The antibody covers a surface of loops and short helical stretches on a bacterial DUF2442 domain-containing protein, where prolines and other nonpolar side chains lie among acidic ones. All effects on binding described here, like the structures behind them, come from computational prediction and not from measurement.

The target sequence is: MPRVVKVEPRADYCLYAKFSDGVEGEVDLSQRLFGPVFEPLREVSLFNQASIDEYGVICWPNGADLAPDALHAQLLAAVSVQR

The starting antibody Fv is: VH: QVQLVQSGAEVKKPGASVKVSCKASGYNFTDKLINWMRQAPGQGLEWMGWIMALIDKTTYADKFQGRVTFTLDTSISTAYMELSRLRSDDTAVYYCARKGDGYPSGGFAKWGQGTLVTVSS VL: DVVMTQSPLSLPVTLGQPASISCRSSQSLLEFGGRSQLHWYLQKPGQSPQLLIYLASNRAWGVPDRFSGSGSGTDFTLKISRVEAEDVGVYYCMQGTDYPITFGQGTKLEIK

Predicted structure:
Amino acid sequence: MPRVVKVEPRADYCLYAKFSDGVEGEVDLSQRLFGPVFEPLREVSLFNQASIDEYGVICWPNGADLAPDALHAQLLAAVSVQR
Amino acid sequence: QVQLVQSGAEVKKPGASVKVSCKASGYNFTDKLINWMRQAPGQGLEWMGWIMALIDKTTYADKFQGRVTFTLDTSISTAYMELSRLRSDDTAVYYCARKGDGYPSGGFAKWGQGTLVTVSS
Amino acid sequence: DVVMTQSPLSLPVTLGQPASISCRSSQSLLEFGGRSQLHWYLQKPGQSPQLLIYLASNRAWGVPDRFSGSGSGTDFTLKISRVEAEDVGVYYCMQGTDYPITFGQGTKLEIK
Repeated sequence: MPRVVKVEPRADYCLYAKFSDGVEGEVDLSQRLFGPVFEPLREVSLFNQASIDEYGVICWPNGADLAPDALHAQLLAAVSVQR
Repeated sequence: QVQLVQSGAEVKKPGASVKVSCKASGYNFTDKLINWMRQAPGQGLEWMGWIMALIDKTTYADKFQGRVTFTLDTSISTAYMELSRLRSDDTAVYYCARKGDGYPSGGFAKWGQGTLVTVSS
Repeated sequence: DVVMTQSPLSLPVTLGQPASISCRSSQSLLEFGGRSQLHWYLQKPGQSPQLLIYLASNRAWGVPDRFSGSGSGTDFTLKISRVEAEDVGVYYCMQGTDYPITFGQGTKLEIK
């Protein structure tokens, strides 16, 4: 499982993330913040509390988290598209 | 050692209100959602909504909007659910619950012991 | 509302035999990363519900490995490889993908 080593909340429900293998980038979560797990993150004060747990997973106090293998794959795909 | 301890059983008449407490211990109370569910006798579970102190926000299931109010007293780590204009079909066991810790996490790993509210004339 | 449909609603089982409970949702429970917000609970007689399985396939702390969950999207299964007397109670599935949070009707497991 890839490990996140750095996370930074950014404007407009975006996150910067960097993995231990050097994969990094910004992910736009604005279209994913719905339902009981993710909708609370639309409160900016909660969104800005993104952190990294002991497993290298981006998480929030309400219990939301981002699957690190899916995020890692998304960032890799974005690099190949950008040229 | 996360614990959720609820107030005792209550008997109410139709038209009254009831306020159930849920005292939390073993974690930072302001950080987690407290969910409320109920279960009528012999029936399944029904979600009522949640409250979170950190973002000062509540969400109510549409069925209960206008009759239910969630509040918190963070000084004593206690959540409250108040249901007004009680009817006989509000007779149920009411539960508070929260999500578990760790990765991956999901579902409600911690439940209060339940509070029976009986509404009868 | 997302409708959660369990089958069977009544499940008599001989001690030591396997058991299987189905849960189907009226819409996909997938969230970001392909995980399904589907959870299983056991409510033993006179007790609060206890979490058994979360995110379709993860056992909660202290849950014996004879319990397993599978499925994704809309079709989910809870399996008990060998039923023990302590497994008696009502099993519920719950979805956490869309408001309001909803539960299945329950499956009452009994020893026959």

Antibody residues are labelled VH or VL and numbered sequentially along each chain, not by an antibody numbering scheme. Each mutant is compared with the parent sequence, the best design at that point.

Replacing VL phenylalanine 32 with leucine, in CDR-L1, gives a mutant that ranks lower. In the parent sequence the ring rests against target Arg32, Leu66 and Leu71. With leucine the complex cannot be modelled reliably, so its contacts are unknown. Leucine is also hydrophobic, which suggests that the ring's size or flat face matters.

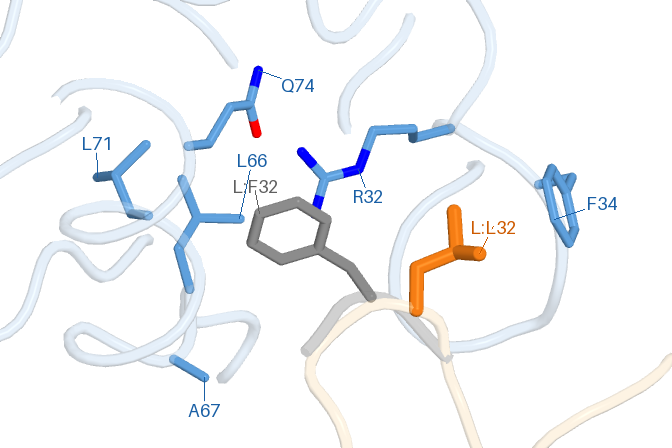
VL phenylalanine 32 to leucine, with the old side chain gray, the new one orange, and target residues including Arg32, Leu66 and Leu71 blue. Each close-up shows one of several predicted models, with close polar atoms joined by dashes; some don't hold up in repeat predictions, and the text doesn't count them.

With VH lysine 57 to glutamine, in CDR-H2, predicted affinity falls sharply. The lysine forms salt bridges with target Glu39 and Glu43, whereas the mutant has no dependable placement on the target. Glutamine can form hydrogen bonds but is neutral, so the likely cost is the loss of positive charge beside two carboxylates.

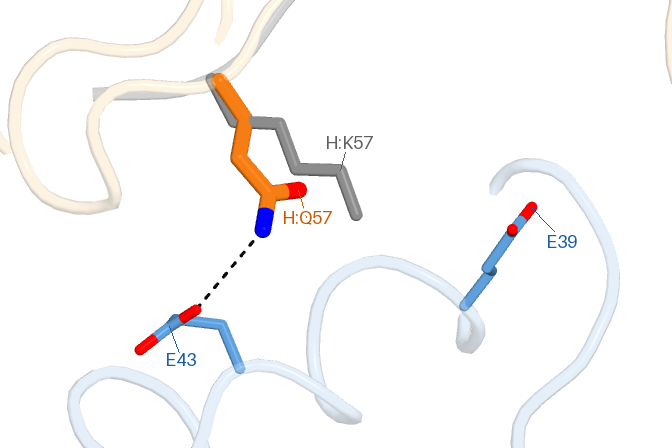
VH lysine 57 to glutamine, beside target Glu39 and Glu43.

VH tyrosine 103 to leucine, in CDR-H3, leaves the ranking about level and is not kept. Tyrosine touches target Met1, Tyr55, Val57, Asp65 and Pro68, while leucine reaches only Tyr55. Hydrogen bonds from VH Lys99 and VL Arg35 to the target backbone also disappear. Contacts can evidently look extensive yet count for little in the prediction.

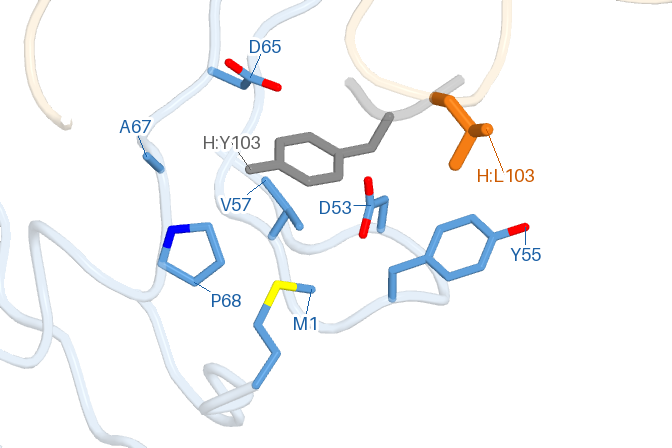
VH tyrosine 103 to leucine, among target residues including Tyr55, Val57, Asp65 and Pro68.

Changing VH leucine 33 to methionine, in CDR-H1, is predicted to boost binding. Leucine lies against target Asn62, and methionine meets target Pro40 instead. Its unbranched, flexible chain may fit the nonpolar proline ring more easily. Although VL Arg35 loses its hydrogen bond to the backbone of target Asp65, this mutant becomes the parent sequence.

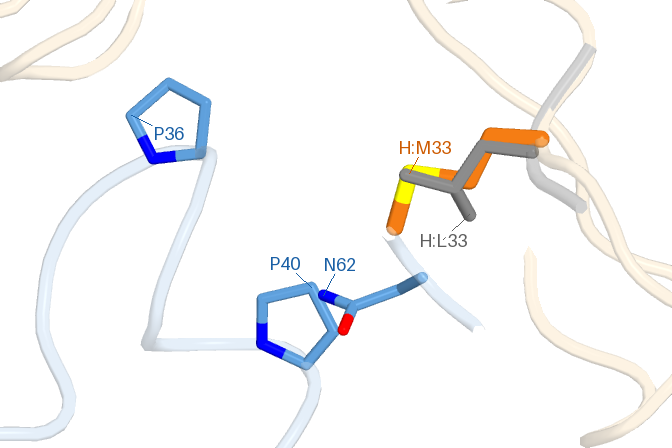
VH leucine 33 to methionine, near target Pro36, Pro40 and Asn62.

The mutant carrying VL tyrosine 99 to lysine, in CDR-L3, ranks far lower. Tyrosine lies along target Gly35, Pro36 and Glu39 and hydrogen-bonds to that glutamate. Lysine could in principle pair with the acid, but no trustworthy complex emerges. A complementary charge seems a poor substitute for the ring and its hydroxyl.

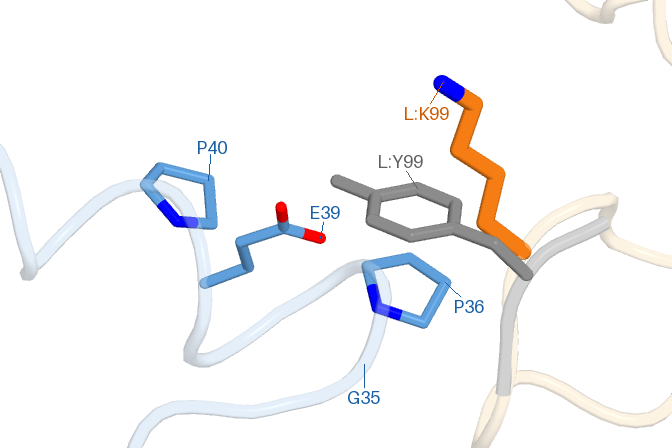
VL tyrosine 99 to lysine, with target Gly35, Pro36, Glu39 and Pro40.

At the same position, VL tyrosine 99 to threonine is predicted to diminish binding greatly. The bound arrangement is again uncertain. Threonine retains a hydroxyl, but is probably too short to cover target Gly35 and Pro36 and reach Glu39 as tyrosine does.

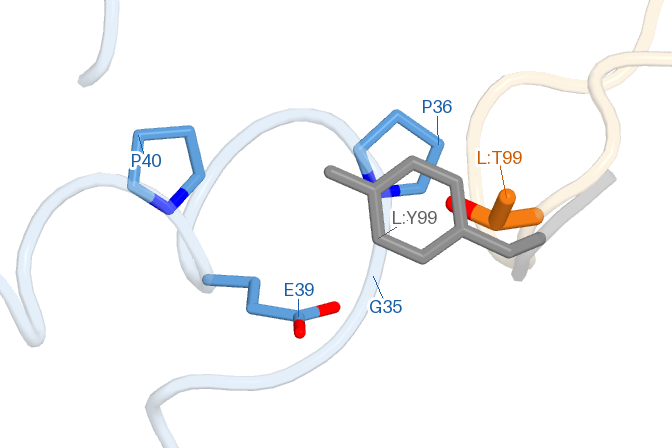
VL tyrosine 99 to threonine, with target Gly35, Pro36, Glu39 and Pro40.

Predicted affinity falls with VL isoleucine 101 to leucine, also in CDR-L3. Both isomers contact target Pro36, but in the mutant VH Met52 loses its contact with target Pro61. Moving the side chain's branch point may shift how the antibody sits, with consequences on the other chain.

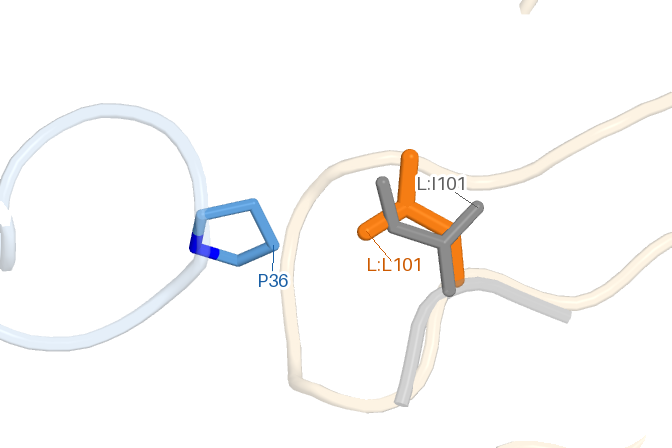
VL isoleucine 101 to leucine, next to target Pro36.

With VL threonine 97 to phenylalanine, in the same loop, predicted affinity rises. Threonine only grazes target Gly35 and Pro36, whereas the new ring settles against target Phe34. This aromatic pairing appears to outweigh the contacts lost between VH Tyr103 and target Tyr55, VL Phe32 and target Leu66, and VL Gln37 and target Val37. The replacement joins VH Met33 in the parent sequence.

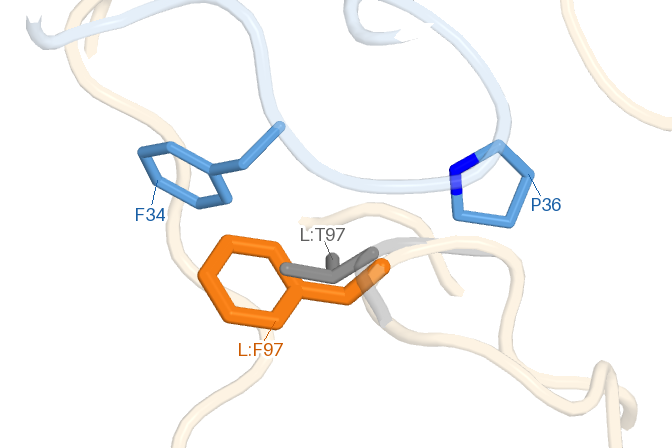
VL threonine 97 to phenylalanine, near target Phe34 and Pro36.

VL tyrosine 99 to glutamine makes predicted affinity fall steeply. The prediction settles on no convincing complex to compare with tyrosine's hold on target Gly35, Pro36 and Glu39. Glutamine reaches further than threonine and can donate a hydrogen bond, so length and polarity apparently do not suffice.

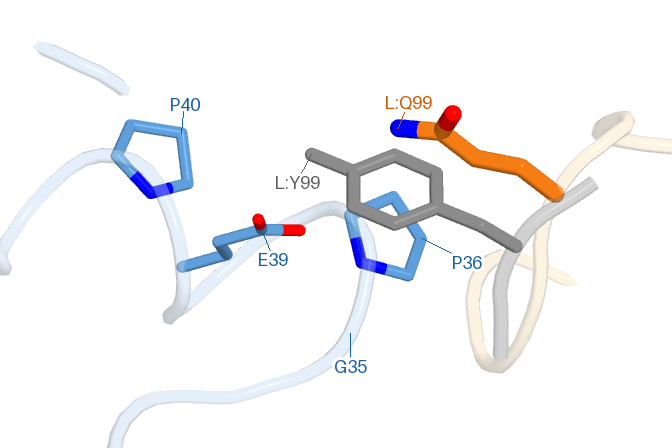
VL tyrosine 99 to glutamine, with target Gly35, Pro36, Glu39 and Pro40.

VH tyrosine 103 to leucine, repeated in the updated parent sequence, ranks about the same. Tyrosine's contacts with target Val57, Asp65 and Pro68 give way to a glancing touch on Gly63. Meanwhile VH Ser105 gains hydrogen bonds to the backbone of target Gly63 and to both the backbone and side chain of Asp65. These may offset the lost packing, and the tyrosine stays.

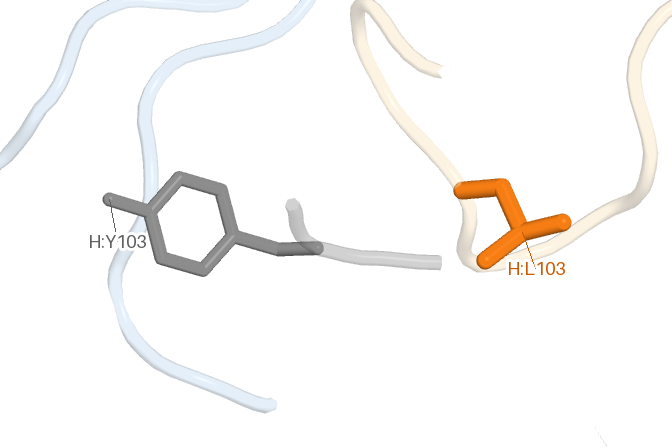
VH tyrosine 103 to leucine, with the parent antibody overlaid on the mutant's pose and no target residue close enough to be drawn.

In CDR-L1, VL glutamine 37 to phenylalanine ranks higher and is carried forward. Glutamine scarcely reaches target Val37, while phenylalanine presses against both Val37 and Phe38, a nonpolar patch that plausibly prefers a ring to an amide. CDR-H3 contacts change too, and may contribute. VH Pro104 meets target Asp65, VH Ser105 hydrogen-bonds to the target backbone at Gly63 and Asp65, and VH Tyr103 leaves target Val57 and Asp65.

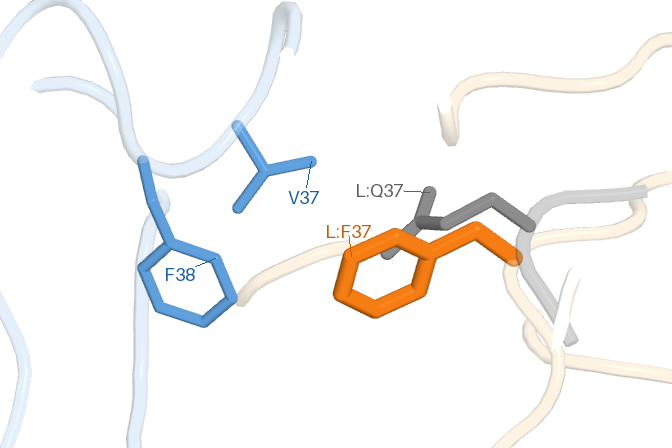
VL glutamine 37 to phenylalanine, beside target Val37 and Phe38.

Taking VL phenylalanine 37 to tyrosine is predicted to diminish binding. The ring still meets target Val37 and Phe38, and VL Glu31 even gains a salt bridge with target Arg32 and a contact with Phe38. The contacts therefore do not explain the result, though placing a hydroxyl in nonpolar surroundings may carry a cost.

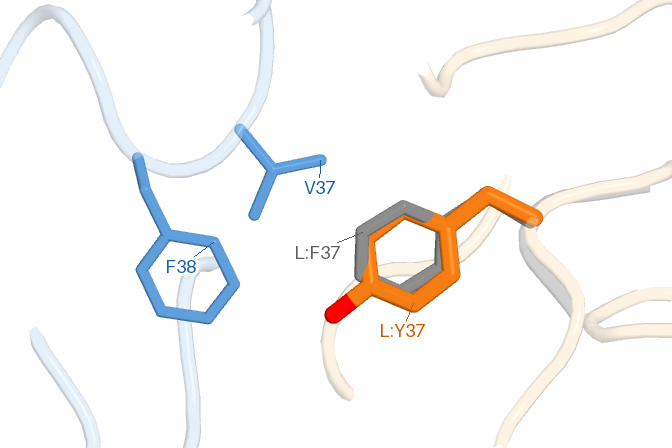
VL phenylalanine 37 to tyrosine, beside target Val37 and Phe38.

VH lysine 99 to glycine, in CDR-H3, leaves predicted affinity essentially unchanged and is not adopted. In this parent sequence the lysine merely brushes target Val37, Asn62 and Gly63, and glycine makes no consistent contact. There seems to be little here to lose.

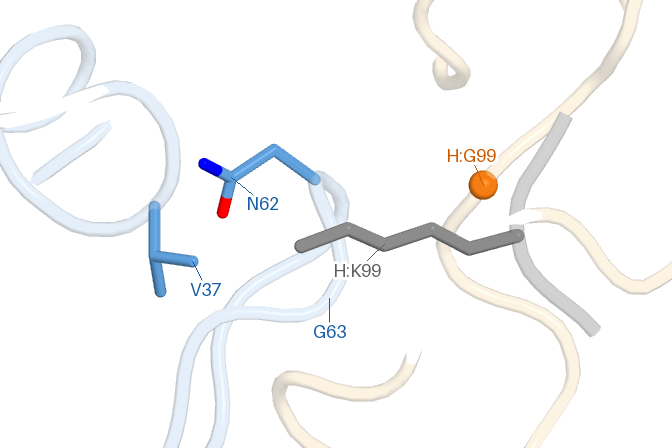
VH lysine 99 to glycine, near target Val37, Asn62 and Gly63.

The replacement of VH methionine 52 with histidine, in CDR-H2, ranks far lower. Methionine spans target Leu46, Pro61 and Asn62. Histidine keeps only Asn62, and nearby VH Leu54 parts from target Gln49. A rigid, polar ring probably cannot follow the leucine and proline surface as a flexible, nonpolar chain can.

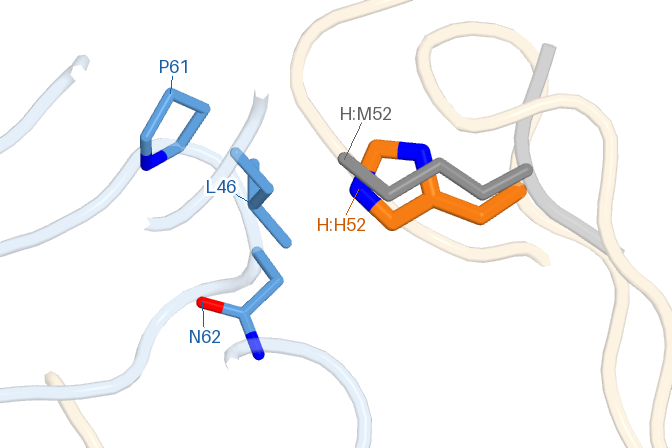
VH methionine 52 to histidine, with target Leu46, Pro61 and Asn62.

For VL tyrosine 99 to methionine, predicted affinity falls a long way. Methionine preserves the contacts with target Gly35, Pro36 and Glu39, but not the hydrogen bond to Glu39. Covering the same residues is apparently not enough. The ring, the hydroxyl or both may be needed, and no mutant here removes the hydroxyl alone.

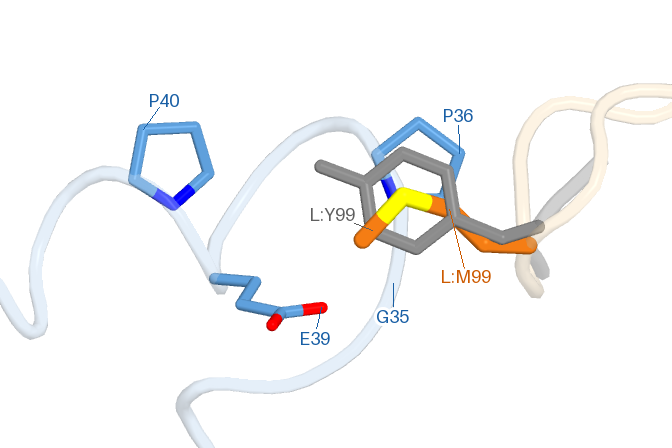
VL tyrosine 99 to methionine, with target Gly35, Pro36, Glu39 and Pro40.

The best design overall combines VH leucine 33 to methionine, VL threonine 97 to phenylalanine and VL glutamine 37 to phenylalanine. It ranks far higher than the start, and its interface is predicted with confidence.

Its sequence is: VH: QVQLVQSGAEVKKPGASVKVSCKASGYNFTDKMINWMRQAPGQGLEWMGWIMALIDKTTYADKFQGRVTFTLDTSISTAYMELSRLRSDDTAVYYCARKGDGYPSGGFAKWGQGTLVTVSS VL: DVVMTQSPLSLPVTLGQPASISCRSSQSLLEFGGRSFLHWYLQKPGQSPQLLIYLASNRAWGVPDRFSGSGSGTDFTLKISRVEAEDVGVYYCMQGFDYPITFGQGTKLEIK

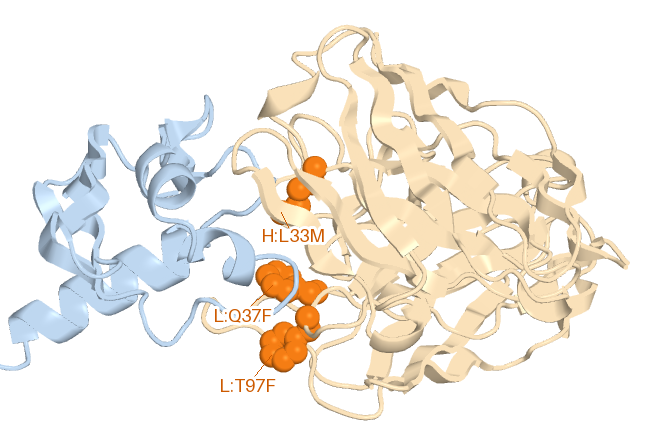
The whole final complex, with the target pale blue, the antibody pale orange, and side chains that differ from the start as orange spheres.

The predictions favor a binder that covers the target from Phe34 to Pro40 with aromatic and other nonpolar side chains. That means VL Phe97 against target Phe34, VL Phe37 against Val37 and Phe38, VL Ile101 against Pro36, and VH Met33 against Pro40. VL Tyr99 lies over target Gly35 and Pro36, bonds to Glu39, and tolerates none of the replacements tried. Beyond that stretch, the predictions favor a flexible, nonpolar VH Met52 at target Leu46 and Pro61, and a ring at VL position 32. They also prefer lysine at VH position 57, although its early salt bridges are not among the final contacts. VL Arg35 and VH Ser105 supply polar partners for target Asp65, but neither is tested by replacement, while VH Tyr103 and VH Lys99 accept the smaller residues tried.

The changes to avoid, on these predictions, are giving up VL Tyr99, neutralizing VH Lys57 and putting histidine at VH position 52. Even conservative choices rank lower when they alter shape or polarity in a sensitive place, as with leucine at VL positions 32 and 101 and tyrosine at VL position 37.